Side-chain swaps in a nanobody against a PIN domain-containing protein

A loop glycine, set between a pair of phenylalanines and a lysine, marks the site on the target, a PIN domain-containing protein. All structures here are computed, and each change in binding reflects how a predictive model rates the variant's interface, with nothing measured.

Target sequence: MDNRVFLDTNYFIDAIHRKPEKNILEALIGYAAYVSPISVPIYCYLFKIEVPNDNLSIQIEKFRFVDLTREILEKAVSGPTKDLEDNIQLHSAAEAECDYFLTNDEELLKMKFFGKTKIASKLSDNYS

Starting nanobody, numbered sequentially along the chain: EVQLVESGGGLVQAGGSLRLSCVASGIGGNFEYDAWYRQPPGNERDWVATINDFETHSADSVKGRFTVSRDNAKNTLYLQMNSLEPEDTATYYCWDERRGIWGQGTLVTVSS

A model of the two together, with the target as the first chain:
Amino acid sequence: MDNRVFLDTNYFIDAIHRKPEKNILEALIGYAAYVSPISVPIYCYLFKIEVPNDNLSIQIEKFRFVDLTREILEKAVSGPTKDLEDNIQLHSAAEAECDYFLTNDEELLKMKFFGKTKIASKLSDNYS
Amino acid sequence: EVQLVESGGGLVQAGGSLRLSCVASGIGGNFEYDAWYRQPPGNERDWVATINDFETHSADSVKGRFTVSRDNAKNTLYLQMNSLEPEDTATYYCWDERRGIWGQGTLVTVSS
């Protein structure tokens, strides 16, 4: 059984760059980690990362990407929140049938679930 | 094309109950992952309750008072609202995650 975990943009950035002390990549071992393609250009813009970039290529290989289709965009424009980026990521997690959506966004955390995807701030591995 | 139509809203006294319905109409209209949201007057749309094939969840503000359910034979999503409070006054919307569509909304007014 594949435990699928979607990382929002900030969680992705924390994993590969901003928060090495949290050992996020290590905690993802044994999971299939998913991200949206939109997280990469956002990361590069925020941290002034230029391409070509070998380290970025290595980091990208650690994740599965949910294609940003017109269908996902159309759903994201409709809702459920007012934040288009969050909606793209939520619908992407649902499309990939992710078990978890990792975020530190308090408004998303209040929702608890999106479809069958649990919204959480960390992988609470009570039995691993 | 699938459309969602909410009904069952109205004026109710505090402490009262209402049952909202959301009917999916059109070809291929069935519920799978669905939620109720509400928009209080002058405020943002807030999540109320979610249902999928295995479980239901509700916002803390309505937990124990509101119950989401569905009848797949009737293609209908329900929200049973008990112990209503004036703060529950809002337009209630059903949301179909699979299709990314909203219903038109049904207004619930709870008087003190």

Initially, the binder's CDR3 loop spans target K75, S78 to P80, F114 and G115, while CDR1 touches target G115 and CDR2 meets target F113.

Trial 1 makes Y33N+R98D, which the model suggests leaves affinity higher than before. Binder position 33 still touches target G115, and position 98 keeps its backbone hydrogen bond to target K75. New contacts appear in CDR2, including a salt bridge from binder D53 to target K116. Replacing arginine with aspartate may suit this lysine-rich site, and the variant becomes the current lead.

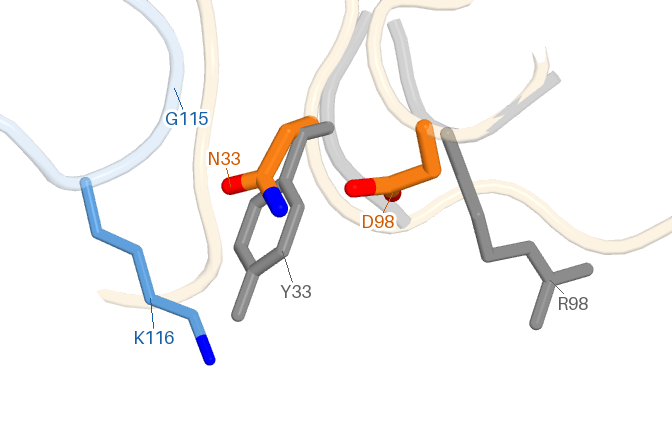
Y33N+R98D beside target G115 and K116, with old side chains gray, new ones orange and target residues blue. The close-ups each come from a single predicted structure, whose polar contacts are dashed; a bond that most other predictions lack is treated as absent in the text.

Following N33Q+W95R in trial 2, the binder is predicted to bind far less tightly. Binder N33 had touched target G115, and W95 had covered target S78, G79, P80 and H91. The variant cannot be placed reliably, possibly because arginine is a poor substitute for that broad ring.

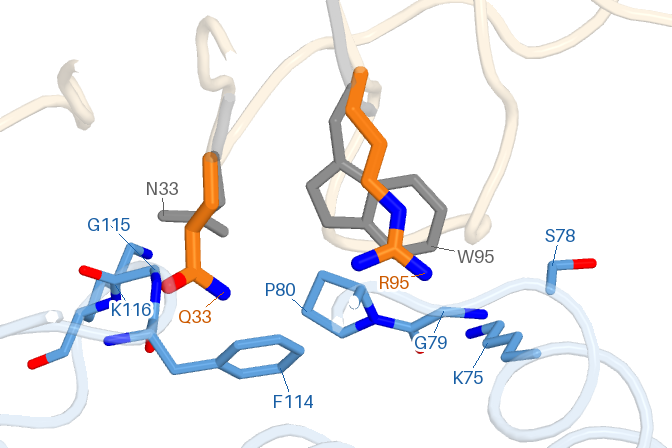
N33Q+W95R laid onto the earlier pose, near target S78 to P80 and F114 to K116.

According to the prediction for trial 3, H57Y+E97H binds worse than the current lead. Binder Y57 preserves the contact with target F113. Binder H97 lies against target F114 and G115 but lacks glutamate's hydrogen bond to the G115 backbone, a plausible cost, and binder N52 no longer rests against that glycine.

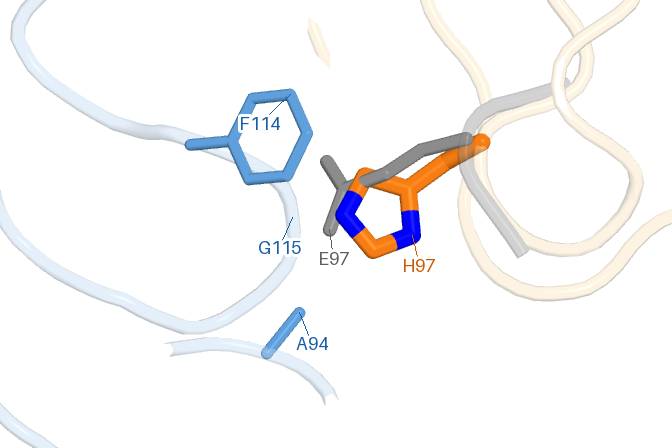
E97H beside target A94, F114 and G115.

If N52H+G100E is made, as in trial 4, binding is expected to be far worse. Binder N52 had hydrogen-bonded to the backbone of target G115, and the backbone of binder G100 to target S78. Larger residues may crowd these close approaches, but there is no dependable pose to show it.

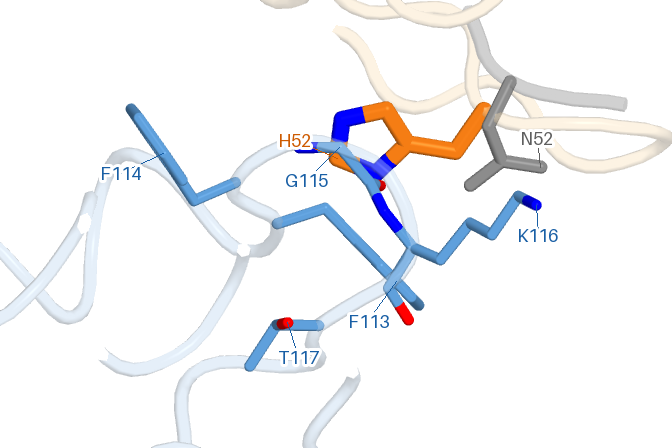
N52H laid onto the earlier pose, near target F113 to T117.

Introducing F31L+H57Y+G100A in trial 5 raises predicted affinity. Binder A100 trades the hydrogen bond to target S78 for contact with target K75, whose long aliphatic stem could suit a methyl group. Binder position 31 has no consistent contact before or after, and Y57 stays on target F113. All three swaps carry forward, with their separate contributions unresolved.

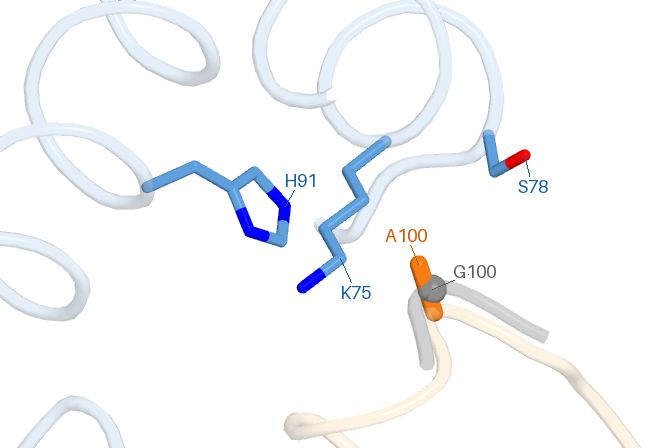
G100A beside target K75, S78 and H91.

With D53A+W95T+E97Q in trial 6, modelled binding goes down sharply. Alanine cannot form the salt bridge to target K116, and threonine offers much less surface than tryptophan to target S78 to P80. Glutamine could in principle retain the hydrogen bond to target G115, but the model finds no convincing arrangement for the complex.

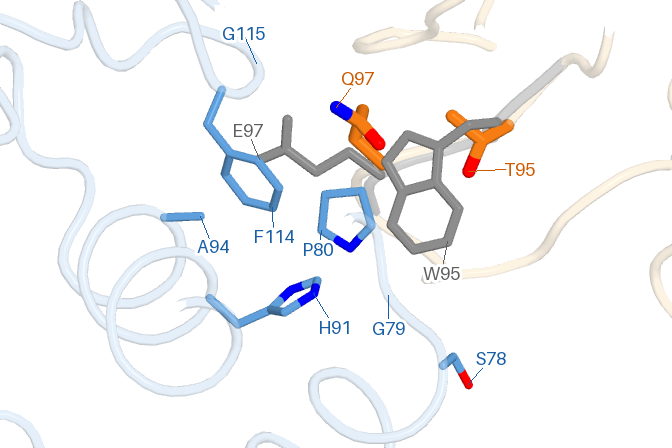
W95T+E97Q laid onto the earlier pose, near target S78 to P80, F114 and G115.

For trial 7, the model suggests that Y57P+S58E leaves affinity higher. Binder P57 takes over the contact with target F113, and E58 retains the backbone hydrogen bond to target K112. Binder E55 now also reaches target F113, and binder N52 settles against target G115. Proline may steady CDR2 while glutamate complements the lysine's charge. Both swaps join the current lead.

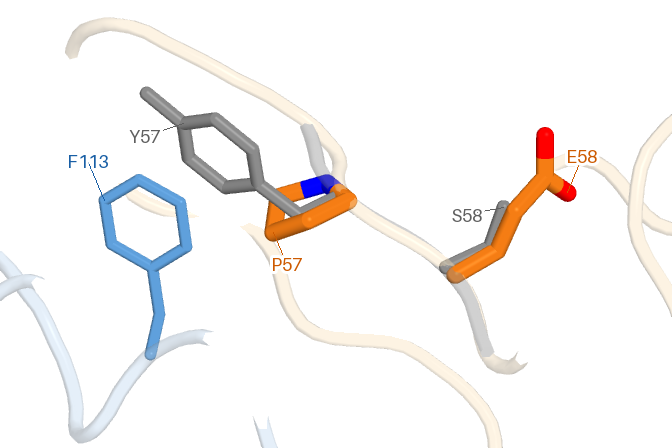
Y57P+S58E beside target F113.

Following F54Q+E97Q in trial 8, the binder is expected to bind more tightly. Binder position 54 gives up its contact with target K116, while Q97 touches target F114 and bonds to the G115 backbone just as glutamate did. The contacts do not explain the gain, though a neutral amide may be easier to bury beside an aromatic ring. Both swaps are kept.

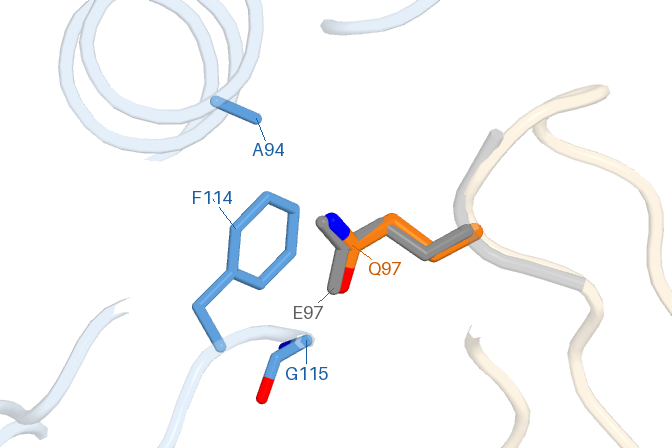
E97Q beside target A94, F114 and G115.

According to the prediction, the N52T+D98E variant of trial 9 binds worse than the current lead. Binder E98 keeps the backbone bond to target K75. Binder T52 still touches target G115 and K116 but loses the hydrogen bond to G115, suggesting that threonine lacks the reach of asparagine's amide.

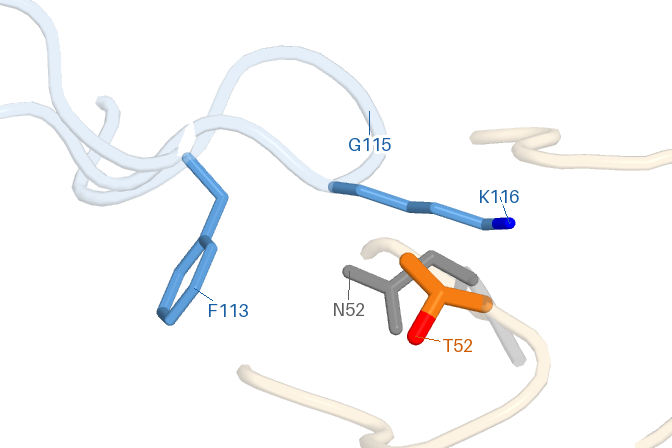
N52T beside target F113, G115 and K116.

If N52W+E55L+Q97L is made, as in trial 10, computed binding is far worse. All three new side chains touch the target, with binder L55 on target F113, but positions 52 and 97 both lose their hydrogen bonds to target G115. Binder N33 also leaves that glycine, and the salt bridge to target K116 breaks. Nonpolar contact apparently cannot replace this polar network.

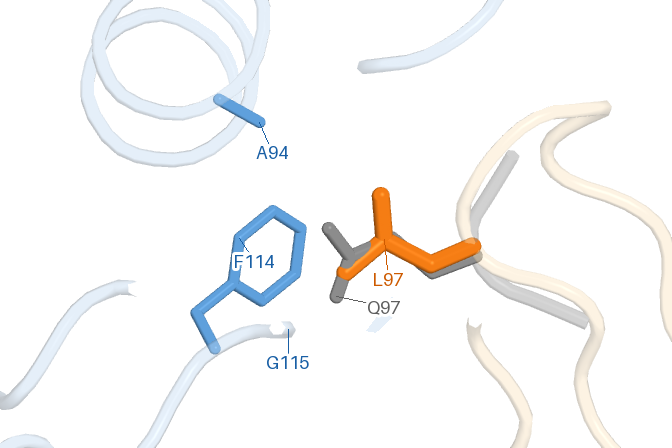
Q97L beside target A94, F114 and G115.

Introducing D53N+A100L in trial 11 greatly lowers predicted affinity. Asparagine removes the charge that paired with target K116, and leucine adds bulk where alanine met target K75. Either could be responsible, since the variant yields no trustworthy pose to inspect.

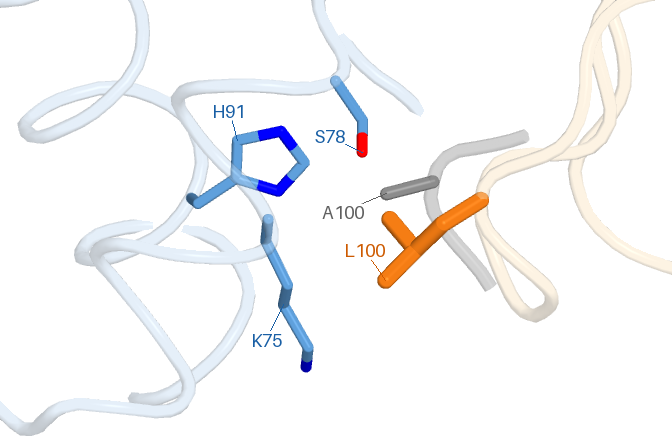
A100L beside target K75, S78 and H91.

With P57Y+Q97F in trial 12, modelled binding stays about level. Binder Y57 touches target F113, and F97 lies against target F114 and G115 without the hydrogen bond, while binder N52 and E55 lose packing contacts. Aromatic contact may offset these losses. The current lead is unchanged.

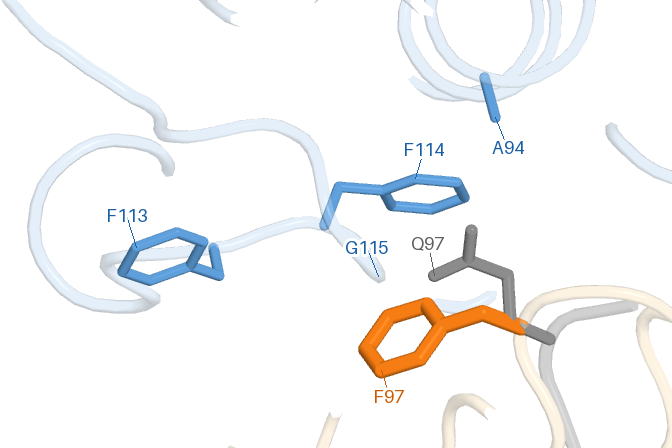
Q97F beside target A94 and F113 to G115.

The model suggests that E55D+P57K, in trial 13, leaves affinity lower than before. The shorter binder D55 no longer holds contact with target F113, although K57 does. The lost reach may matter, as may an added positive charge near the target's lysines.

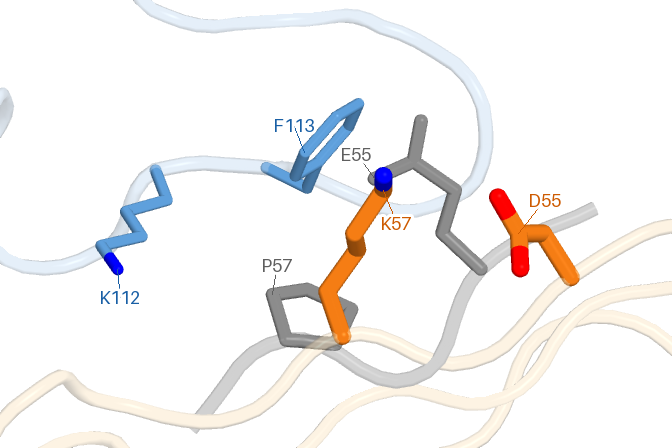
E55D+P57K beside target K112 and F113.

Following N52Q+A100Y in trial 14, the binder is predicted to bind far less tightly. Binder N52 had fitted against target G115 and K116, and binder A100 against target K75. As in trial 4, enlarging both positions leaves the placement uncertain, which suggests limited room at one or both.

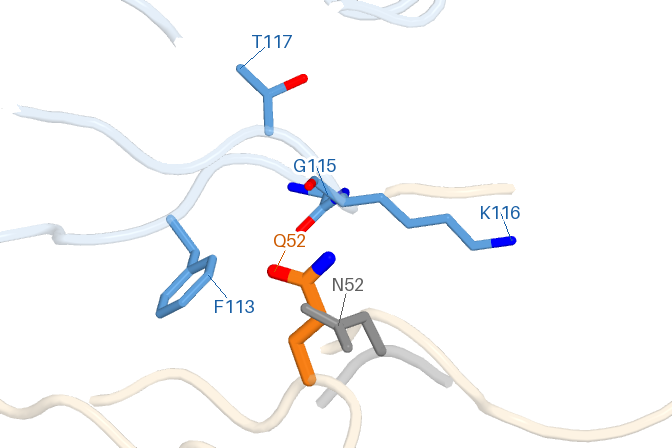
N52Q beside target F113, G115, K116 and T117.

According to the prediction for trial 15, W95F+D98E binds worse than the current lead. Binder F95 touches target P80 but misses S78 and G79, and binder Q97 loses its hydrogen bond to target G115. The smaller ring is a plausible cause. However, D98E, despite preserving its backbone bond, also accompanies the decline in trial 9.

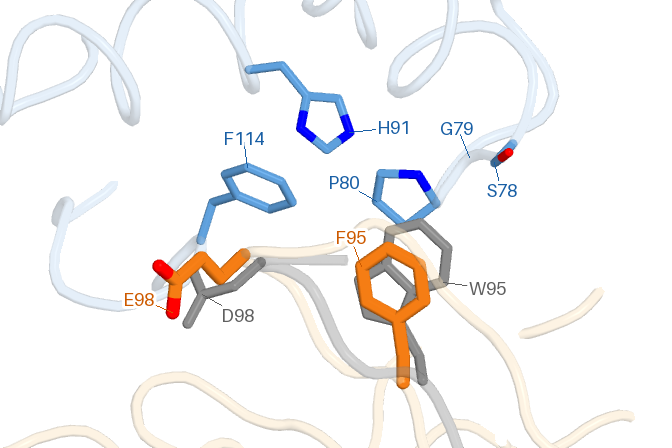
W95F+D98E beside target S78 to P80, H91 and F114.

If P57L+Q97E is made, as in trial 16, binding is expected to be far worse. Both positions keep their contacts with target F113 to G115. Binder E58 loses its backbone bond to target K112, while binder A100 gains one to target S78. These shifts hardly explain so large a fall, although the result agrees with trial 8 in hinting that glutamine suits position 97 better than glutamate.

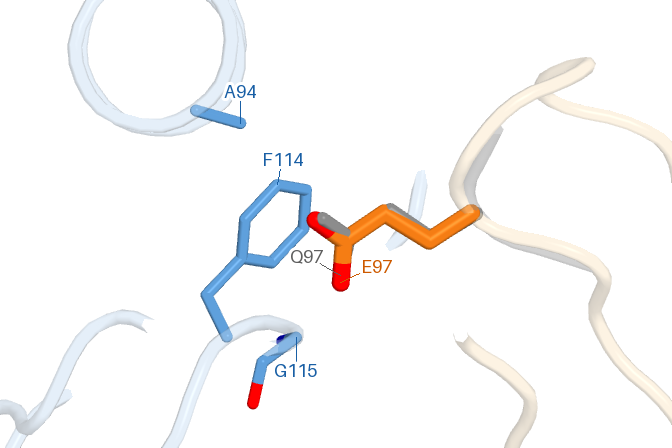
Q97E beside target A94, F114 and G115.

The best design overall comes from trial 8 and carries F31L+Y33N+F54Q+H57P+S58E+E97Q+R98D+G100A. Its interface is modelled with confidence, and it is predicted to bind far better than the starting nanobody.

Final sequence: EVQLVESGGGLVQAGGSLRLSCVASGIGGNLENDAWYRQPPGNERDWVATINDQETPEADSVKGRFTVSRDNAKNTLYLQMNSLEPEDTATYYCWDQDRAIWGQGTLVTVSS

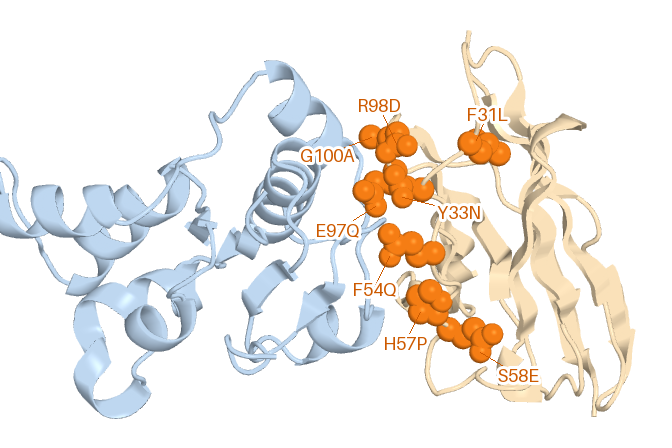
The whole final complex, with the target pale blue, the binder pale orange and side chains that differ from the start as orange spheres.

The predictions favor a binder that offers the backbone of target G115 two amides, N52 and Q97, although an aromatic residue at 97 appears tolerable. They also favor broad rings over target S78 to P80, supplied by binder W95 with framework Y37 and W102, while binder W47 covers target K110 to K112. Binder E55 and P57 meet target F113, and a small A100 rests against target K75. Acidic residues complement the lysines, with binder E44, D53 and D60 pairing with target K82, K116 and K112, respectively.

Because every trial combines swaps, these preferences are inferences. On that basis, the predictions argue against replacing binder W95 or N52, neutralizing D53, shortening E55, lengthening D98, putting bulk at position 100, or giving up both hydrogen bonds to target G115.